Nanobody variants against a plasmid-encoded fimbriae regulatory protein

The target is the plasmid-encoded fimbriae regulatory protein from Enterobacteriaceae.

Target sequence: MSNDACDKILSFMQSQANGRINIPVRTRSIADAAGLIIYQARAYLVTLEGAGVVEKMNAGKGVSGRWRLV

Starting nanobody: EVQVVESGGGLVQPGGSLRLSCAASGFSFENENILFGWYRQAPGNQHERVAIITPKGGVNYPDSVKGRFTISRDNAKNTGYLQMNSLKSEDTAVYYCAAFQFRDPGKSYWGQGTQVTVSS

The predicted pose of the binder on its target:
């Protein structure tokens, strides 16, 4: 996997904000935009969350996770 | 052992500039997928993200420092930098550098911090 996956994720999430409301984005959408399977995308997002760049919007048991830029 | 160590803090007048360095050892910025960042903590507050830089050089800043601070990294020297311009009294804090490995989510390495004081 290329080292550019982190940049693709961040670029996609920035484009979804459109300079208006910072709308949470599904993990699947992030994975698709970065060319990753969901497991890979989630691993990047966990690291970015630990670094304080993104936050996970907990939606409860059985609901797909969403993320937004912090 | 993996370590990151900050240097370059000090006392500076408002409007001044300061450059912080973060020397890393025990891993390679060139050969590992490392997210690098600067954080600060004023008394009574939690750590605030100041800047991050991705392995490919993508950067992210909060609005409070955007346009005034610049993060950079020299992968060959295993060193990160924070150039701070137009400093304000509210920038007074202990500044920490941190490294995060994407391959090992949840693993992070933090320095002991360097004091930056902006006072007339």
């Amino acid at each position: 996997m290329s080292n550019d996956a982190c940049d693709k994720i961040l670029s996609f999430m920035q484009s979804q904000a459109n300079g208006r409301i910072n709308i949470p984005v599904r993990t699947r959408s992030i994975a698709d935009a970065a060319g990753l399977i969901i497991y890979q995308a989630r691993a990047y997002l966990v690291t970015l969350e630990g670094a304080g760049v993104v936050e996970k919007m907990n939606a409860g048991k059985g609901v797909s996770g969403r993320w937004r830029l912090v | 052992e993996v370590q990151v160590v900050e240097s370059g803090g000090g006392l500076v007048q408002p409007g001044g500039s300061l450059r912080l360095s973060c020397a890393a050892s025990g891993f390679s910025f060139e050969n590992e997928n490392i997210l690098f960042g600067w954080y600060r903590q004023a008394p009574g507050n939690q750590h605030e993200r100041v800047a991050i830089i991705t392995p490919k050089g993508g950067v992210n800043y909060p609005d409070s420092v955007k346009g005034r601070f610049t993060i950079s990294r020299d992968n060959a020297k295993n060193t990160g930098y924070l150039q701070m311009n137009s400093l304000k009294s509210e920038d007074t804090a202990v500044y920490y550098c941190a490294a995060f490995q994407f391959r090992d989510p949840g693993k992070s390495y933090w320095g002991q911090g360097t004091q930056v004081t902006v006072s007339s």

All structures and binding outcomes here are computer predictions, not measurements.

Round 1 makes two binder edits, P55Y in CDR2 and R103S in CDR3. P55 only grazes target N3, and R103 has no consistent partner. The pair is predicted to bind better than the start and becomes the parent, the design that further edits build on. Y55 rests against target N3 while S103 stays free, so the ring may supply the gain, though neither edit is tested alone.

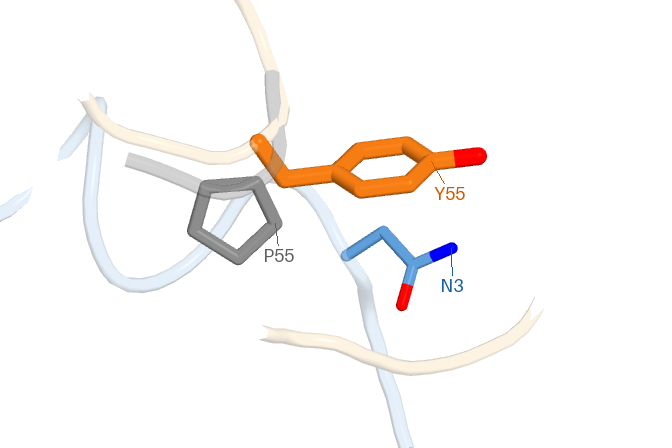
P55Y beside target N3, with the old side chain gray, the new one orange and target residues blue. Each close-up shows one of several predicted models, with close polar atoms joined by dashes; the text follows the consensus of the predictions, so the two can differ.

Round 2 combines Y55H with F102W in CDR3. Y55 lies against target N3, and F102 against target C6, Y44, T47 and L48. Predicted affinity is lower, so the parent stays. H55 hardly reaches N3, and W102 keeps only Y44 and T47. Tryptophan may be too bulky here, but either edit could be responsible.

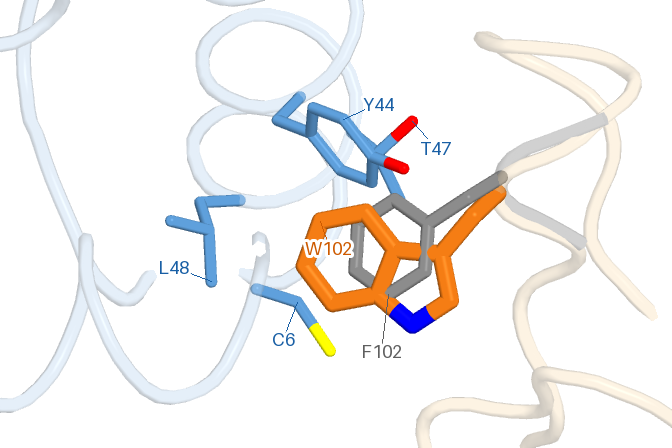
F102W with target C6, Y44, T47 and L48.

Round 3 tries P105K in CDR3, where proline touches target A43. The edit is predicted to be neutral and is not kept. K105 finds no lasting partner, while binder N33 gains a hydrogen bond to target Y44. The proline contact may be minor, or the new bond may compensate.

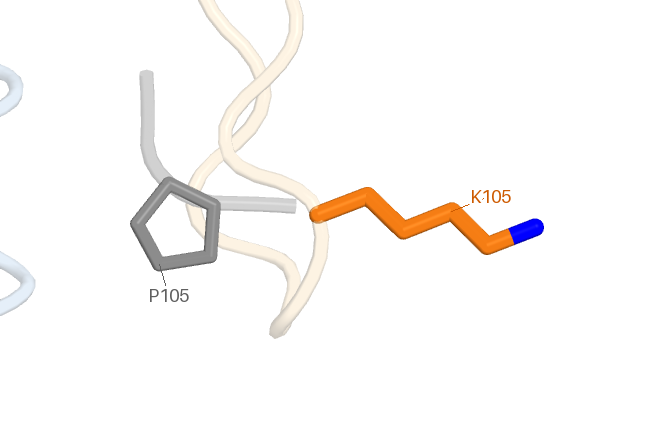
P105K, with the old binder laid onto the new pose and no target residue near enough to draw.

Round 4 is F100R, replacing a CDR3 ring that sits on T47 and A51 of a target helix. This variant is predicted to bind far worse and is dropped. It cannot be placed reliably on the target, so its contacts are unknown. A flexible, charged side chain probably suits this largely nonpolar patch poorly.

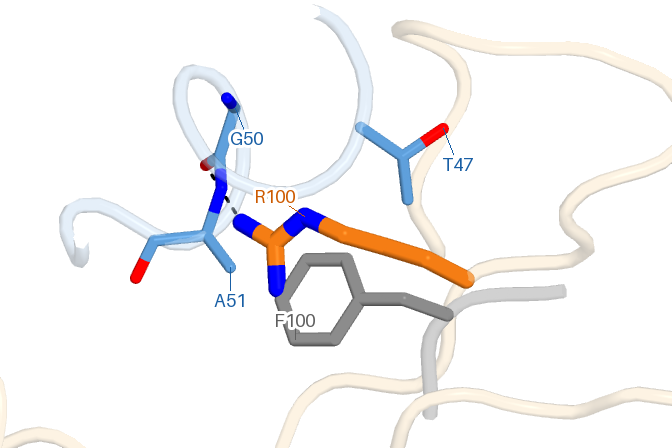
F100R with target T47, G50 and A51.

Round 5 pairs I52L and Y55T in CDR2, where I52 touches target V53 and Y55 touches target N3. Together they are expected to reduce affinity sharply, and neither is kept. L52 still reaches V53, but T55 disengages, and hydrogen bonds from binder R49 to target V70 and binder G58 to target D7 disappear. Altered branching at 52 or the missing ring at 55 may shift the loop.

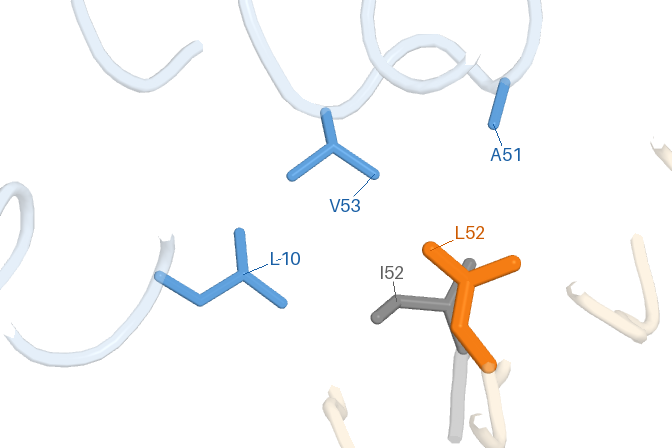
I52L with target L10, A51 and V53.

Round 6 tests G58N in CDR2, where the glycine backbone hydrogen bonds to target D7. Predicted affinity is about the same, and the parent stands. N58 takes over the bonding to D7, and the backbone of binder G106 gains a bond to target T47. Exchanging one polar contact for another apparently adds little.

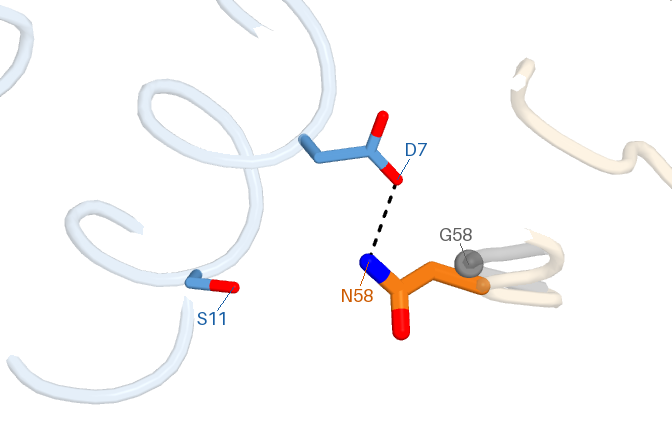
G58N with target D7 and S11.

Round 7 makes T54Y in CDR2, replacing a threonine that touches target D7 and hydrogen bonds to it. The edit is predicted to impair binding and is discarded. Y54 lies on target C6 and L10 instead, binder K56 and G58 lose their D7 contacts, and Y55 leaves target N3. The large ring seems to displace the loop, which new nonpolar contacts do not repay.

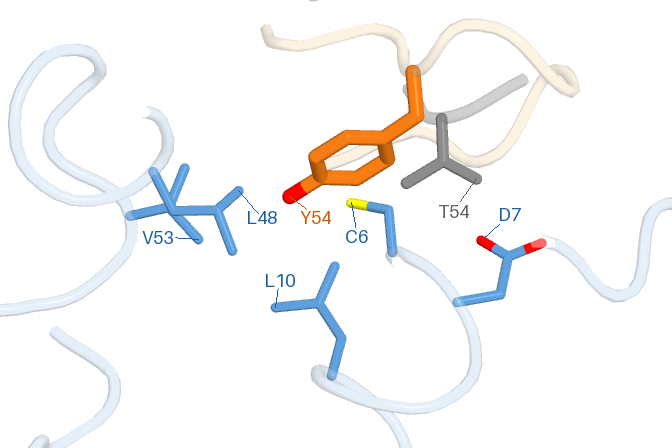
T54Y with target C6, D7, L10, L48 and V53.

Round 8 tries F100S, removing the ring that covers target T47 and A51. The variant is predicted to bind worse than the parent, which is retained. S100 merely brushes T47, and is probably too small and polar to cover this helix surface.

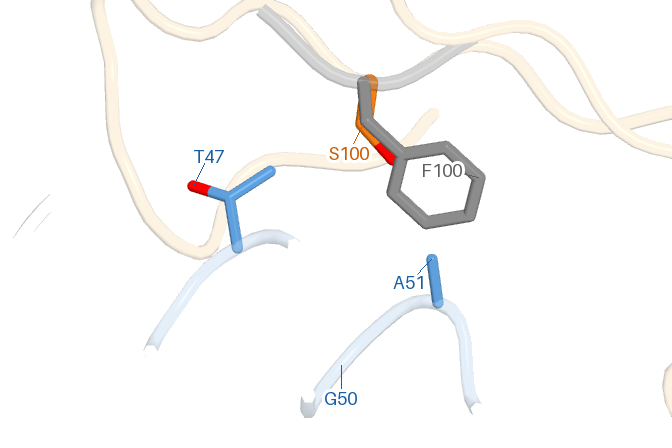
F100S with target T47, G50 and A51.

Round 9 replaces the same ring over target T47 and A51 through F100T. This is predicted to be deleterious, so F100 stays. T100 holds A51 but not T47, and binder framework residue R49 loses its hydrogen bond to the backbone of target G52. A methyl group likely replaces only part of the ring's surface.

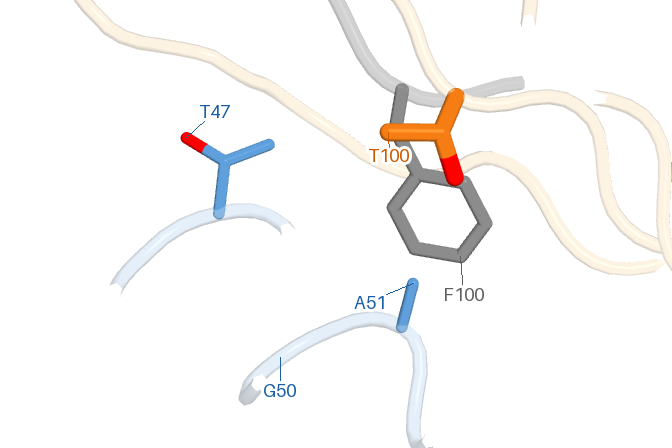
F100T with target T47, G50 and A51.

Round 10 combines I52P and F100I, changing the residue on target V53 and the one on target T47 and A51. Predicted affinity is much lower, and both are dropped. No dependable binding geometry emerges. Proline may distort the backbone at the start of CDR2, and isoleucine lacks a flat face, but the effects cannot be separated.

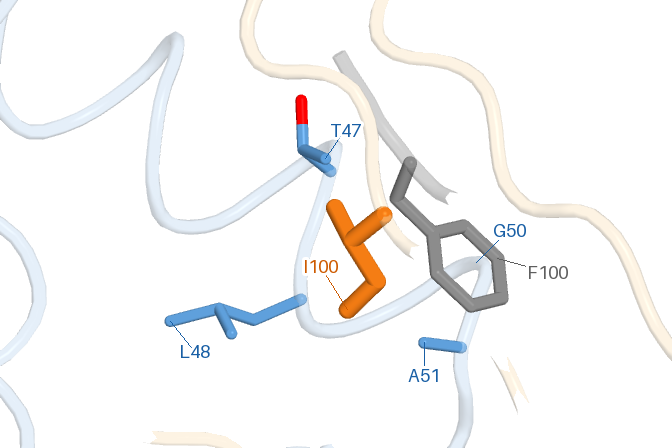
F100I with target T47, L48, G50 and A51.

Round 11 is G58K, at the glycine whose backbone bonds to target D7. It is expected to leave affinity roughly unchanged and is not carried forward. K58 stretches along target D7, L10 and S11, hydrogen bonding to S11 in place of D7. The cost of immobilizing a long, flexible side chain may cancel the added contact.

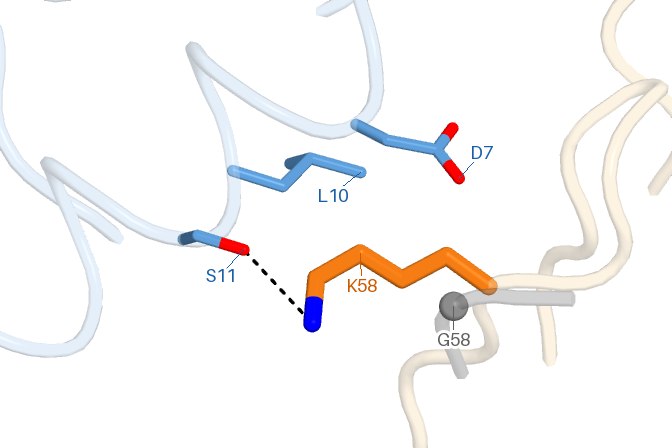
G58K with target D7, L10 and S11.

Round 12 tests F100G, deleting the side chain that meets target T47 and A51. The edit is predicted to impair binding severely and is set aside. The binder's placement becomes uncertain. Glycine offers almost no nonpolar surface and may also loosen CDR3.

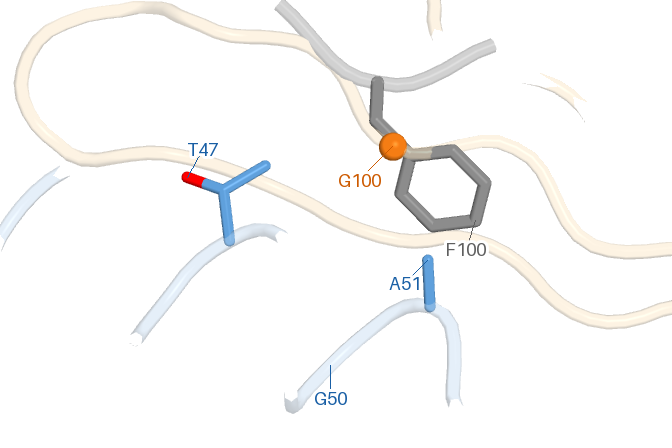
F100G with target T47, G50 and A51.

Round 13 joins N33S in CDR1 with I52M. N33 hydrogen bonds to the backbone of target S2 and touches target N3, while I52 sits on target V53. The pair is predicted to bind much worse, leaving the parent in place. S33 loses its hold, M52 still meets V53, and binder K56 comes off target D7. Serine's shorter reach or methionine's flexibility could each contribute.

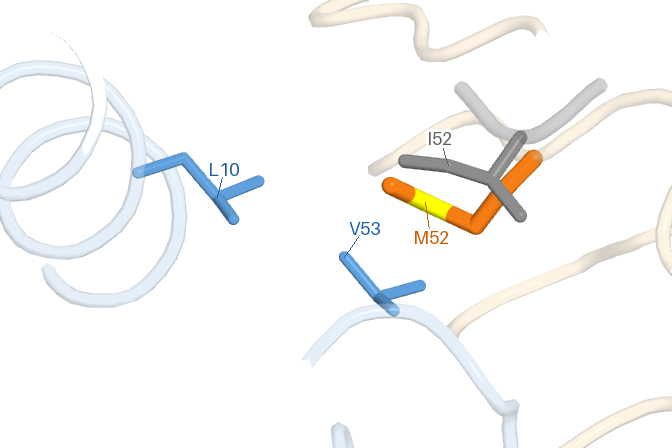
I52M with target L10 and V53.

Round 14 makes F102T, replacing the ring among target C6, Y44, T47 and L48. This edit is expected to enhance affinity, and the variant becomes the parent. T102 keeps all those partners except L48, while target D4 gains hydrogen bonds from binder T54 and the backbones of Y55 and K56. Y55 also leaves target N3. A compact residue at 102 may let CDR2 settle more favorably.

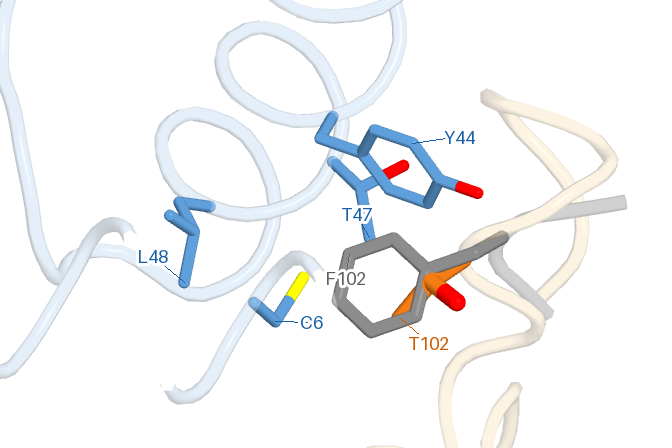
F102T with target C6, Y44, T47 and L48.

Round 15 tries E32P in CDR1, where glutamate leans on target N3. Predicted affinity is lower than the new parent's, so E32 stays. P32 still touches N3, but the CDR2 hydrogen bonds to target D4 vanish. Proline's rigid backbone may change how the target's N-terminal segment lies against the neighboring loop.

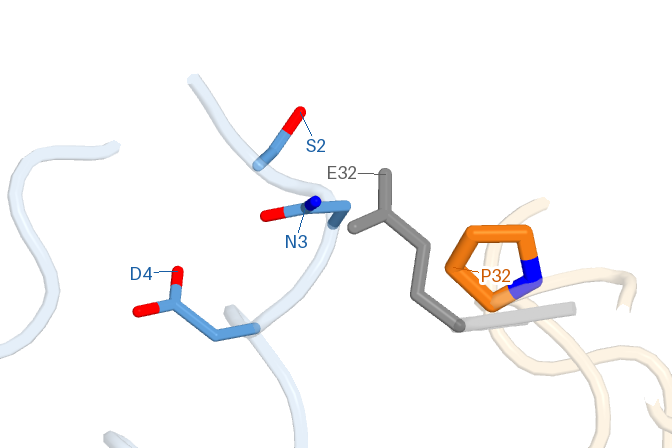
E32P with target S2, N3 and D4.

Round 16 tests G58V, again at the glycine with a backbone bond to target D7. The edit is predicted to be beneficial and joins the parent. V58 nestles against target D7 and L10. The backbones of binder K56 and G57 now bond to D7, the CDR2 hydrogen bonds to target D4 lapse, and Y55 regains target N3. Valine probably covers L10 at less cost in flexibility than lysine, whereas asparagine makes no such contact.

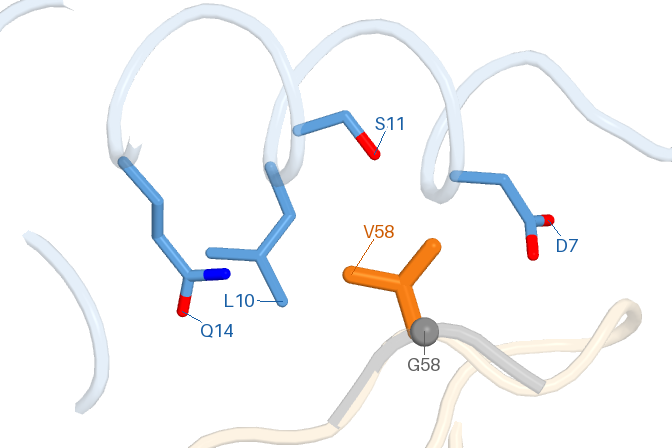
G58V with target D7, L10, S11 and Q14.

Round 17 combines L35N in CDR1 with K56I in CDR2. L35 touches target L48, while K56 lies along target D4 and D7, with a salt bridge to D4 and a backbone bond to D7. The pair is predicted to be strongly deleterious and is rejected. The modelled complex is too uncertain to read. Losing a nonpolar contact, a complementary charge or both is a plausible cause.

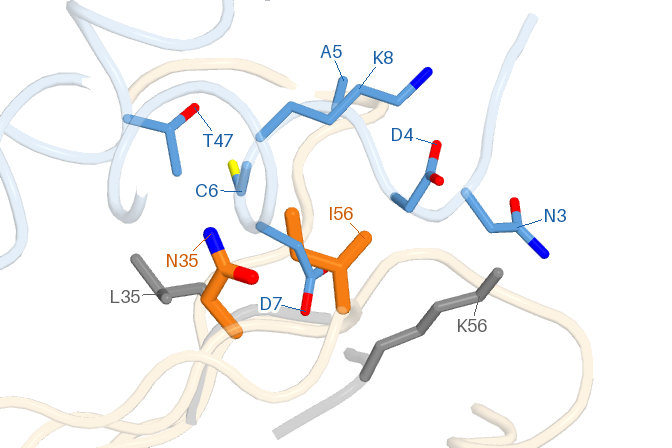
K56I and L35N laid onto the parent's pose, with target residues including D4, D7 and T47.

The best design overall is the round 16 variant, carrying P55Y, G58V, F102T and R103S. It is predicted to bind far better than the start, with a confidently modelled interface.

Final nanobody: EVQVVESGGGLVQPGGSLRLSCAASGFSFENENILFGWYRQAPGNQHERVAIITYKGVVNYPDSVKGRFTISRDNAKNTGYLQMNSLKSEDTAVYYCAAFQTSDPGKSYWGQGTQVTVSS

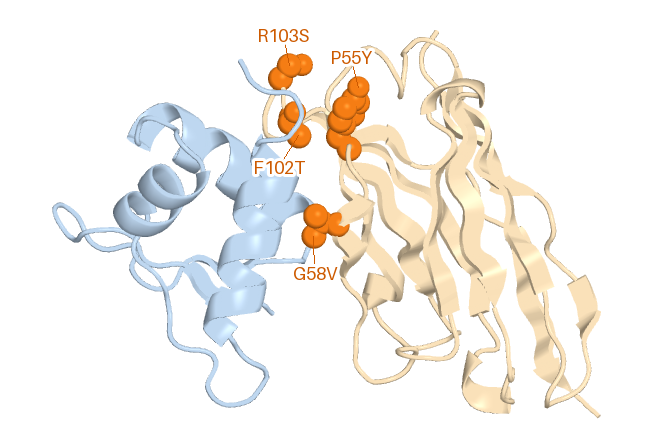
The final complex, target pale blue and binder pale orange, with side chains that differ from the start as orange spheres.

Along the target helix spanning A43 to A51, the predictions favor phenylalanine at binder position 100 and a compact threonine at 102. Binder L35 and P105 add nonpolar contacts there, although P105 appears replaceable. Framework Y39 hydrogen bonds to the target backbone at A51, and R49 does so at G52 and V70.

Around the acidic target residues D4 and D7, they favor a CDR2 loop that offers hydrogen bonds from its backbone and from a small hydroxyl side chain at 54, with a short, branched hydrophobe at 58 against target L10. Binder N33 and Y55 on target N3, I52 on target V53, L35 on target L48 and the positive charge at 56 also look worth keeping, though that evidence comes only from paired edits.

The predictions disfavor small or charged residues at binder position 100, a bulky ring at 54, proline at 32 and probably tryptophan at 102. Extra contact alone is not expected to help, especially when it pulls CDR2 away from target D7.